Student: A single arginine stands out in an otherwise mostly greasy patch on acyl-CoA thioesterase FadM from Chitinivorax. What does a small protein have to offer the surface around it? The target sequence, which may be one domain of the whole protein, is: MNLYFRFLITLIRTLLAKPTHALALSRQRFRCMPWDCDINMHMTNSRYLSFMDLGRTYLLGTTGILGTLLRHKWGPVVQAADLTFIREIKPFQSFELVTRLLCWDEKYWYIQQDFEVDGKVCASAVLRGLFVKGREKVSSATVLGSIGFDEPSPIVPAHVEAWAAAFQLKKNATR
The starting binder, 67 residues long, is: SHEEVLQFLKEALIAIVVELRELLWRRERRSSGGSSSEEEEKEIKAALPELIELIRLFLYYHFHYHQ

Predicted starting complex, target first:
Amino acid sequence: MNLYFRFLITLIRTLLAKPTHALALSRQRFRCMPWDCDINMHMTNSRYLSFMDLGRTYLLGTTGILGTLLRHKWGPVVQAADLTFIREIKPFQSFELVTRLLCWDEKYWYIQQDFEVDGKVCASAVLRGLFVKGREKVSSATVLGSIGFDEPSPIVPAHVEAWAAAFQLKKNATR
Amino acid sequence: SHEEVLQFLKEALIAIVVELRELLWRRERRSSGGSSSEEEEKEIKAALPELIELIRLFLYYHFHYHQ
Repeated sequence: MNLYFRFLITLIRTLLAKPTHALALSRQRFRCMPWDCDINMHMTNSRYLSFMDLGRTYLLGTTGILGTLLRHKWGPVVQAADLTFIREIKPFQSFELVTRLLCWDEKYWYIQQDFEVDGKVCASAVLRGLFVKGREKVSSATVLGSIGFDEPSPIVPAHVEAWAAAFQLKKNATR
Repeated sequence: SHEEVLQFLKEALIAIVVELRELLWRRERRSSGGSSSEEEEKEIKAALPELIELIRLFLYYHFHYHQ
């Protein structure tokens, strides 16, 4: 209980928020409640993914990317996520979800999402995805260009390069 | 199915929030630049009841599933 109310609050915040730069840090504050937690009295691992969905919706909304996706009938698709749990989040703790577009290449975009309590990272994720129209891929540069963002991608961080390389090895091993 | 209805309502809510947001920011940019667009104000006033109705339907279907 209750992700639906948090979804509505996220939409209201999106409606009212100032437009932001595509590479800016996007911050939302939430409070962990007992119904977000398991019997061990800490946030269940699956609940992190639900908050992360809200964080990406907010980022896309405030940057204008969500608007251009709707107008062009482009859809974001998450392909993979690497989520690391560092410190537990307990009932009644407030945390900040920090979402940012890290970088992109010819095919994929990469978003980092960190859960922070009192400025300390409790969980950290990198997501990889792409944009599609129907069955066709749409480059991140095309999507960003449609909102007037023509800057090149930031340098891919070393941990993201390593993660992407691991995916390629995984794919090659299943050939 | 009821999950398909909730997903549709989520998508509709996102779409109307994005549309309304774009109208509000267009108005904000124009408020210092001259004549106000009466059509933009009319569109904004029409969109608010639609947003409220979608919120009501979303909560109704969520409540219905928990009964």

Tutor: That arginine is the target's Arg71, and the binder's Glu22 is modelled in a salt bridge with it. Around it lie the target's Phe7, Leu8, Leu11, Leu15, Leu66 and Leu70, with Tyr4 toward one end. The binder is two helices joined by a flexible linker, and both helices face this patch. Every structure and effect we discuss was computed by scoring modelled interfaces; nothing was measured, so whether any design really binds is unknown.

Student: I was wondering whether you might tell me if the L6A + R21V change makes this binder a weaker binder of the target.

Tutor: Yes, a far weaker binder, by prediction, so the starting design remains the incumbent. Both positions are in helix 1. Leu6 only grazes the target's Tyr4, but the side chain of Arg21 hydrogen-bonds to the backbone of Thr14, Ala17, Gly61 and Thr62 and lies against Leu15. The variant has no reliably predicted placement, so its new contacts can't be read. Valine cannot make those hydrogen bonds, which may be the reason, though the two mutations came together.

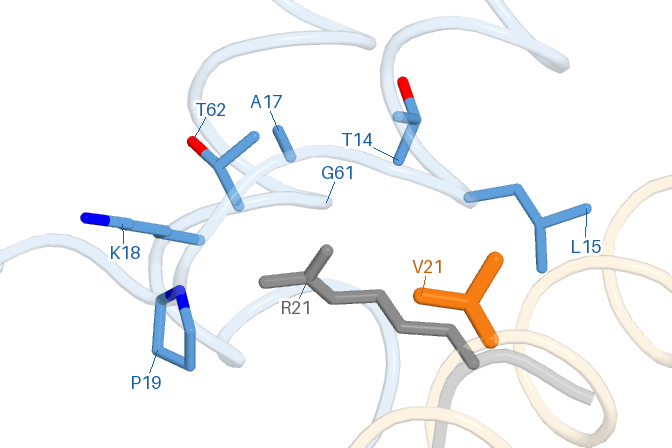
The R21V mutation laid onto the earlier design's pose, with the old side chain in gray, the new one in orange and target residues including Thr14, Leu15, Ala17, Gly61 and Thr62 in blue. Dashes in these pictures mark polar contacts in a single prediction; only those that persist from model to model count as bonds in the text.

Student: Judge the L20I variant: does binding to the target drop?

Tutor: No, it climbs, according to the predictions, and this variant becomes the incumbent. Residue 20, in helix 1, rests on the target's Leu15 before and after. Leucine and isoleucine are equally greasy and equal in size, differing only in where they branch. The listed contacts don't explain the gain.

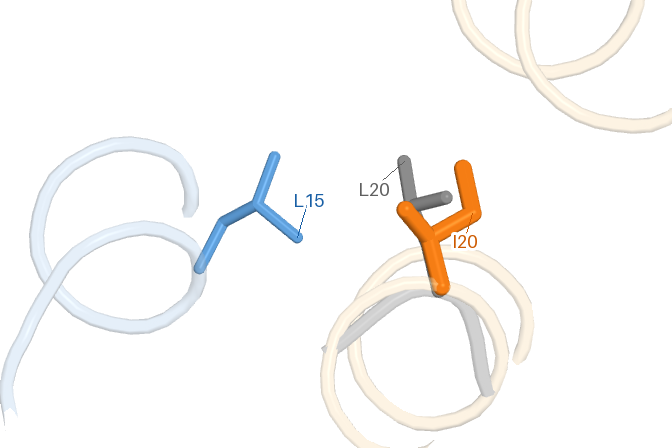
The L20I mutation beside the target's Leu15.

Student: Is K10Q + F58Y expected to increase the affinity of the binder for the target?

Tutor: No; no real change is expected, and the incumbent stays. Lys10, in helix 1, touches the target's Phe7, and glutamine still does. Phe58, in helix 2, sits against Tyr4, Phe7 and Leu8, and tyrosine keeps all three. Nearby, the binder's Leu59 gains Tyr4 while His62 loses Met1. A plausible reading is that tyrosine works here because it keeps the aromatic ring.

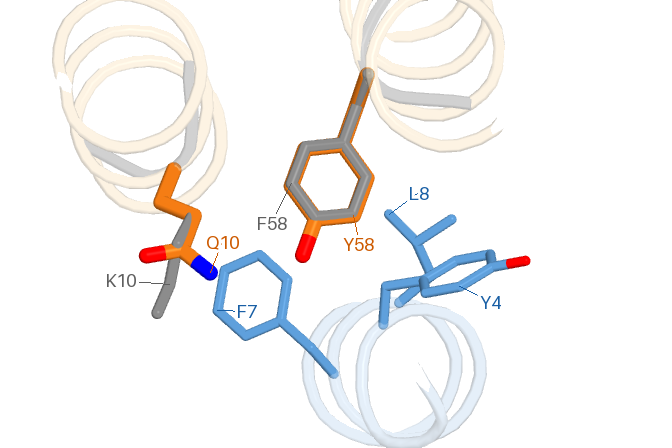
The K10Q and F58Y mutations, with the target's Tyr4, Phe7 and Leu8.

Student: What happens to binding of the target when the binder carries R21Y?

Tutor: Binding probably deteriorates, and the predicted loss is large, so the incumbent is unchanged. Here Arg21 is replaced on its own, which the earlier valine variant did not do. The arginine's hydrogen bonds to the backbone of Thr14, Ala17, Gly61 and Thr62 are at stake, along with its packing on Thr14, Leu15 and Thr62. With tyrosine, the model no longer settles on a dependable arrangement. Tyrosine is polar but uncharged, and has far less hydrogen-bonding capacity than arginine, so it probably can't stand in for it.

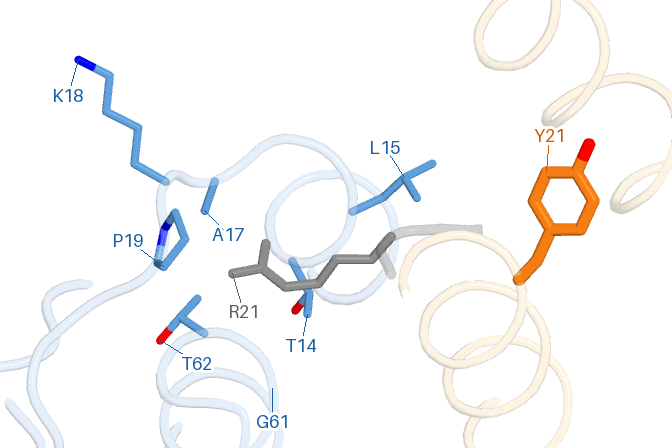
The R21Y mutation laid onto the earlier design's pose, near the target's Thr14, Leu15, Ala17, Gly61 and Thr62.

Student: Choose one label for L24M + F58V: beneficial, detrimental, or neutral.

Tutor: Detrimental, and strongly so in the predictions; the incumbent holds. In helix 1, residue 24 contacts the target's Leu15 as leucine and as methionine. In helix 2, the change is bigger: Phe58 covers Tyr4, Phe7 and Leu8, while valine only just reaches Tyr4. The binder's Leu13 picks up Leu11. Valine's small size and missing ring may account for the loss, but this pair doesn't separate the two mutations.

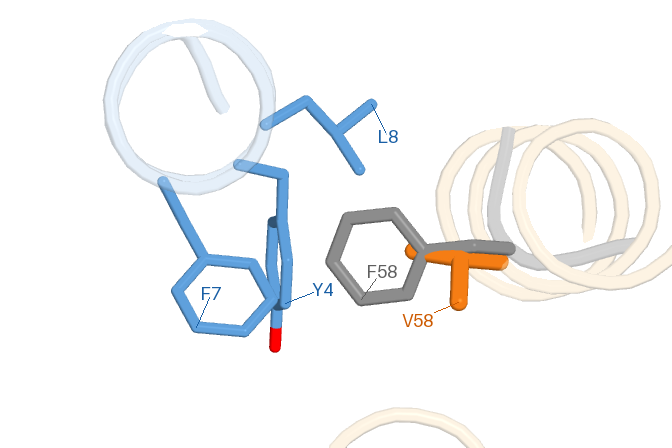
The F58V mutation, with the target's Tyr4, Phe7 and Leu8.

Student: I was wondering whether you might tell me if the K10Q change, by itself, makes this binder a weaker binder of the target.

Tutor: Not weaker, just about equivalent, as modelled, so the incumbent is kept. Residue 10 touches the target's Phe7 either way, and the binder's His62 loses its contact with Met1. Lysine's charge has no listed partner on the target, so giving it up for a neutral polar side chain probably costs little.

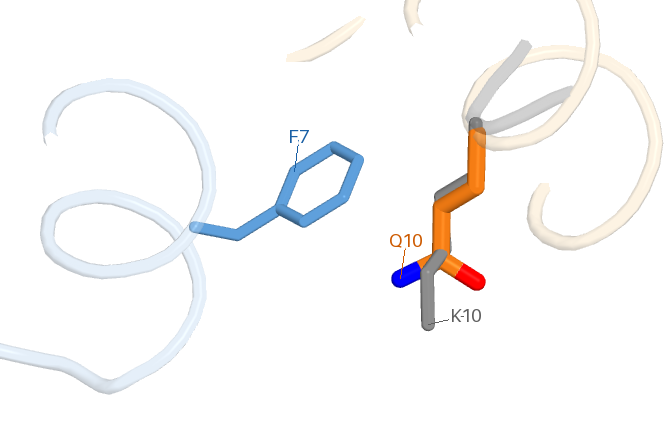
The K10Q mutation beside the target's Phe7.

Student: Judge the V17N + I20E variant: does binding to the target drop?

Tutor: Yes, it drops a long way in the predictions, and the incumbent stays. Both residues are in helix 1: Val17 packs against the target's Leu11 and Leu15, and Ile20 against Leu15. With both replaced, no trustworthy pose emerges. Putting a polar side chain and a charged one against leucines is a likely cause, though the variant can't say which mutation does more harm.

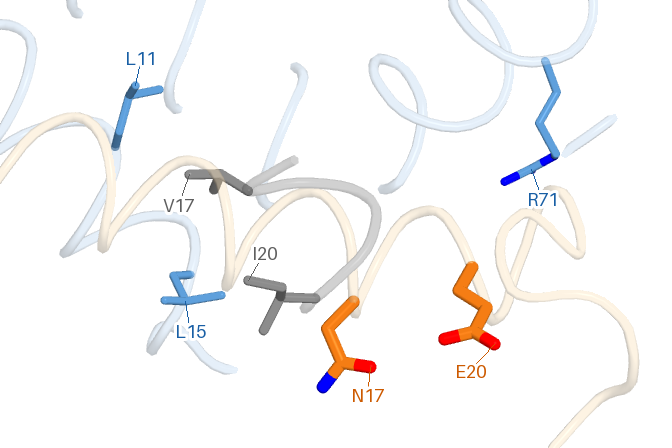
The V17N and I20E mutations laid onto the earlier design's pose, with the target's Leu11, Leu15 and Arg71.

Student: Is I14V + L51I expected to increase the affinity of the binder for the target?

Tutor: No; a large decrease is expected, and the incumbent is retained. Ile14, in helix 1, packs against the target's Phe7 and Leu66, while Leu51, in helix 2, has only a marginal contact with Leu15. The predicted placement of the variant is too uncertain to read contacts from. Valine is smaller than isoleucine and may fill the space at 14 less well, but such mild swaps don't obviously explain so large a loss, and they weren't tried separately.

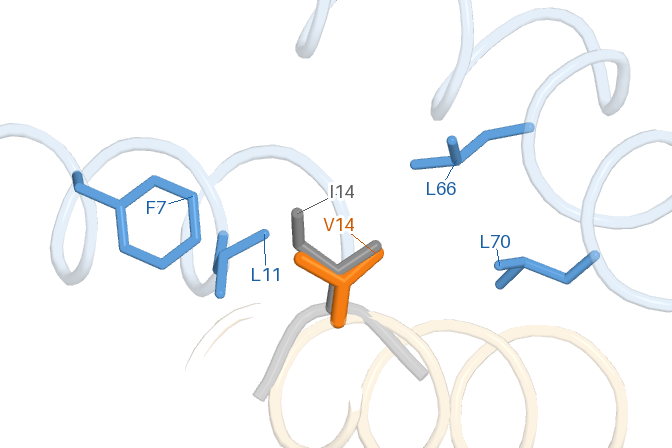
The I14V mutation, with the target's Phe7, Leu11, Leu66 and Leu70.

Student: What happens to binding of the target when the binder carries F58L?

Tutor: Binding probably deteriorates, again by a large predicted margin, so the incumbent remains. Leucine at 58 still touches the target's Tyr4 and Phe7 but loses Leu8. Elsewhere, the binder's Trp25 gains Ala17. Leucine is greasy and fairly large, so greasiness alone seems not to be enough; the aromatic ring appears to matter.

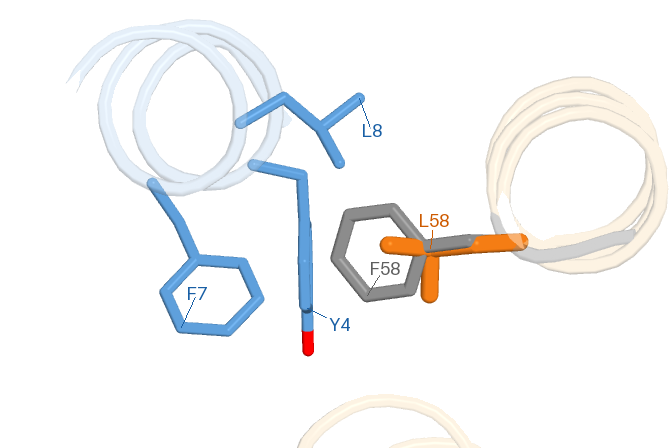
The F58L mutation, with the target's Tyr4, Phe7 and Leu8.

Student: Choose one label for H66N: beneficial, detrimental, or neutral.

Tutor: Neutral, on the predictions, and the incumbent isn't replaced. Residue 66 is near the end of helix 2, where histidine and asparagine alike make only slight contact with the target's Tyr4. With so little at stake, exchanging one polar side chain for another probably matters little.

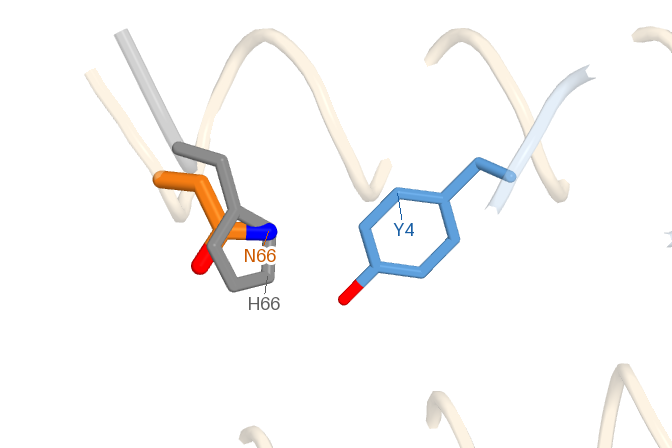
The H66N mutation beside the target's Tyr4.

Student: I was wondering whether you might tell me if the H62I + Y65H change makes this binder a weaker binder of the target.

Tutor: Not weaker; stronger, in fact, as predicted, and this variant is the new incumbent. In helix 2, His62 touches the target's Met1 and Tyr4; isoleucine keeps Tyr4, while the binder's His66 takes up Met1. Residue 65 has no lasting target contact before or after. A greasy side chain may suit the face of Tyr4 better than histidine, but the mutations came as a pair, so the credit can't be assigned.

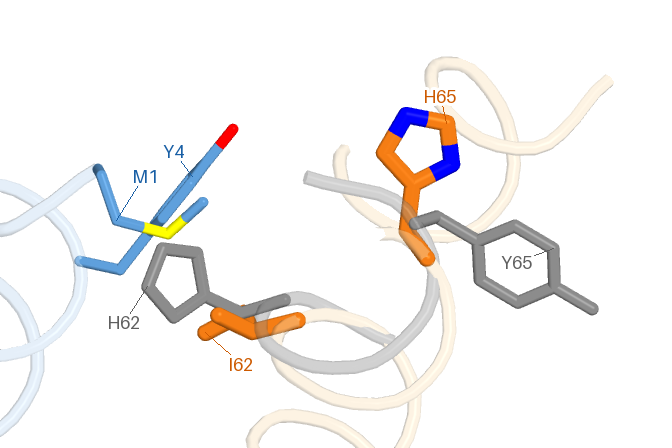
The H62I and Y65H mutations, with the target's Met1 and Tyr4.

Student: Judge the F58Y variant, now made alone: does binding to the target drop?

Tutor: No, it holds about steady in the predictions, and the incumbent stays. Tyrosine keeps Tyr4, Phe7 and Leu8 and adds a side-chain hydrogen bond to the backbone of Tyr4. The binder's His66 swaps its packing on Met1 for a hydrogen bond to Tyr4. The ring is preserved, which fits the level result; the contacts don't show why the extra hydrogen bonds bring no gain.

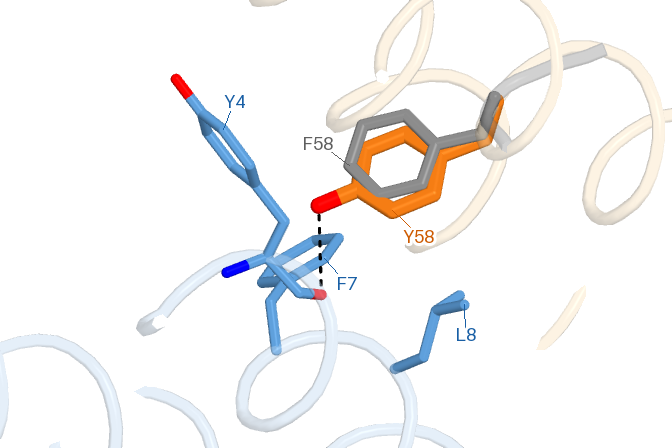
The F58Y mutation, with the target's Tyr4, Phe7 and Leu8.

Student: Is E11H + F58Y expected to increase the affinity of the binder for the target?

Tutor: No; essentially no change is expected, and the incumbent is kept. Glu11, in helix 1, has no steady target contact, and histidine there merely brushes Leu70. Tyr58 behaves as before, with the same packing and the hydrogen bond to Tyr4's backbone, while His66 loses Met1. Position 11 is probably too peripheral to matter much.

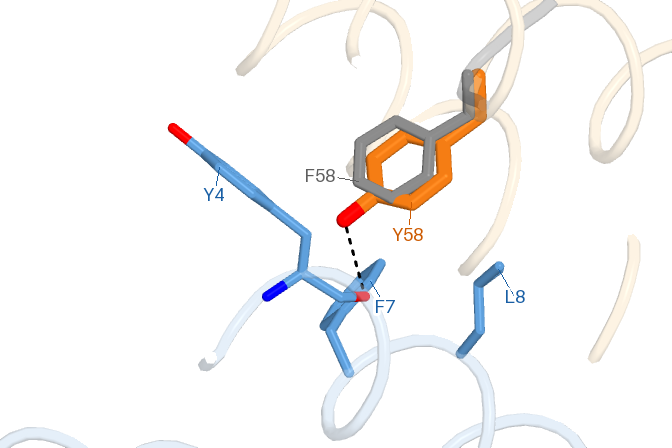
The F58Y mutation from the E11H + F58Y variant, with the target's Tyr4, Phe7 and Leu8.

Student: What happens to binding of the target when the binder carries I20V?

Tutor: Binding probably deteriorates, a clear predicted loss though not among the largest, so the incumbent stands. Valine still rests on the target's Leu15. Around it, the binder's Lys10 gains Tyr4 and Phe63 loses Phe5. Valine is smaller than isoleucine, so it may cover Leu15 less fully.

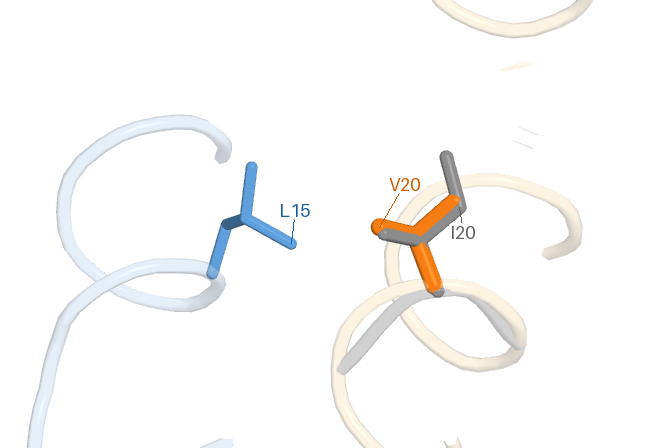
The I20V mutation beside the target's Leu15.

Student: Choose one label for F58A + F63V: beneficial, detrimental, or neutral.

Tutor: Detrimental, with a large predicted loss, and the incumbent is unchanged. Both positions are in helix 2. Phe58 gives up Tyr4, Phe7 and Leu8, and Phe63 gives up Phe5; neither replacement keeps a steady target contact. Losing two aromatic side chains for much smaller ones is a likely reason, with the shares unresolved.

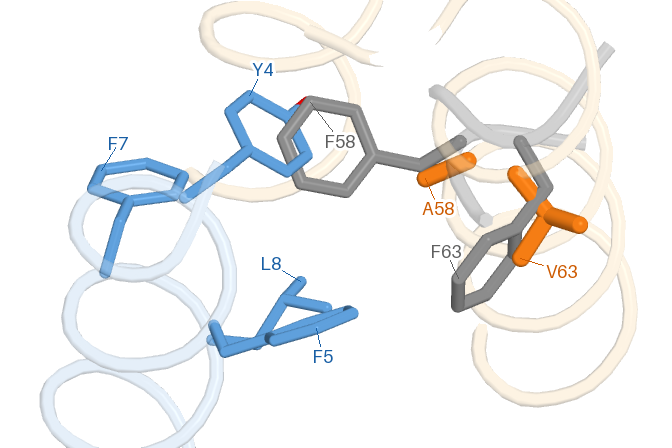
The F58A and F63V mutations, with the target's Tyr4, Phe5, Phe7 and Leu8.

Student: I was wondering whether you might tell me if the I14M + A47S change makes this binder a weaker binder of the target.

Tutor: Not weaker, just about equivalent in the predictions, so the incumbent is retained. Methionine at 14 keeps the target's Leu11 and Leu66 but loses Phe7. Residue 47, in helix 2, has no steady target contact either way. Other contacts shift: Val18 gains Gly67 and His66 hydrogen-bonds to Tyr4, while Leu13 loses Phe7, Phe63 loses Phe5 and His66 loses Met1. Methionine is greasy and about as large as isoleucine, which may be why it is tolerated.

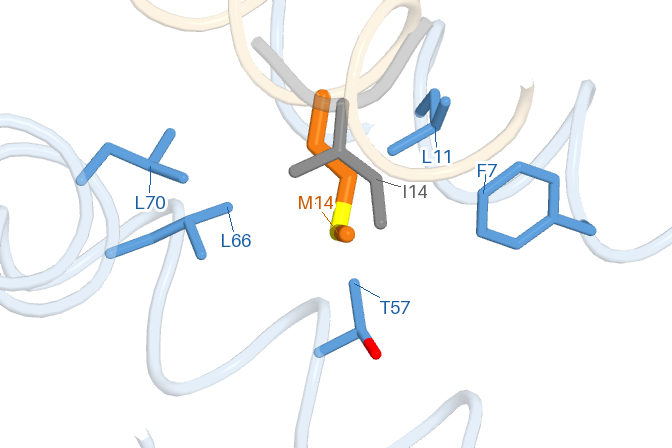
The I14M mutation, with the target's Phe7, Leu11, Thr57, Leu66 and Leu70.

Student: Which design ends up best?

Tutor: The one carrying L20I, H62I and Y65H, predicted to be far better than the start. Its sequence is: SHEEVLQFLKEALIAIVVEIRELLWRRERRSSGGSSSEEEEKEIKAALPELIELIRLFLYYIFHHHQ

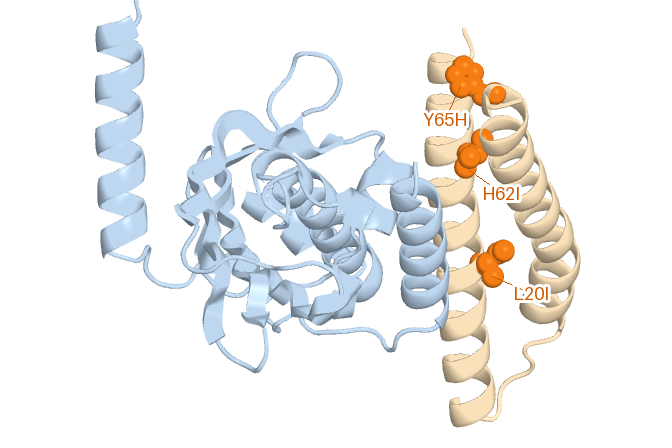
The whole final complex, with the target in pale blue, the binder in pale orange and the side chains that differ from the start as orange spheres.

Student: So what does this target want from a binder?

Tutor: The predictions favor an arginine at 21, to hydrogen-bond with the target's backbone around Thr14, Ala17, Gly61 and Thr62; tyrosine fails there alone, and valine fails alongside L6A. They favor an aromatic side chain at 58, against Tyr4, Phe7 and Leu8: tyrosine matches phenylalanine, leucine alone falls far short, and valine and alanine do badly in paired variants.

At 20, facing Leu15, isoleucine is favored over leucine and valine. Greasy side chains also seem to suit 14 and 17, with isoleucine or methionine at 14, though the evidence there comes from paired mutations. Isoleucine at 62 looks promising, with Y65H sharing any credit.

Student: And what should be avoided?

Tutor: Polar or charged side chains against Leu11 and Leu15, and shrinking the aromatic at 58. Positions 10 and 66 tolerate the polar swaps tried, so they offer freedom rather than gain. Glu22, facing Arg71, was never varied; its salt bridge makes sense chemically, but its importance remains untested even in the predictions.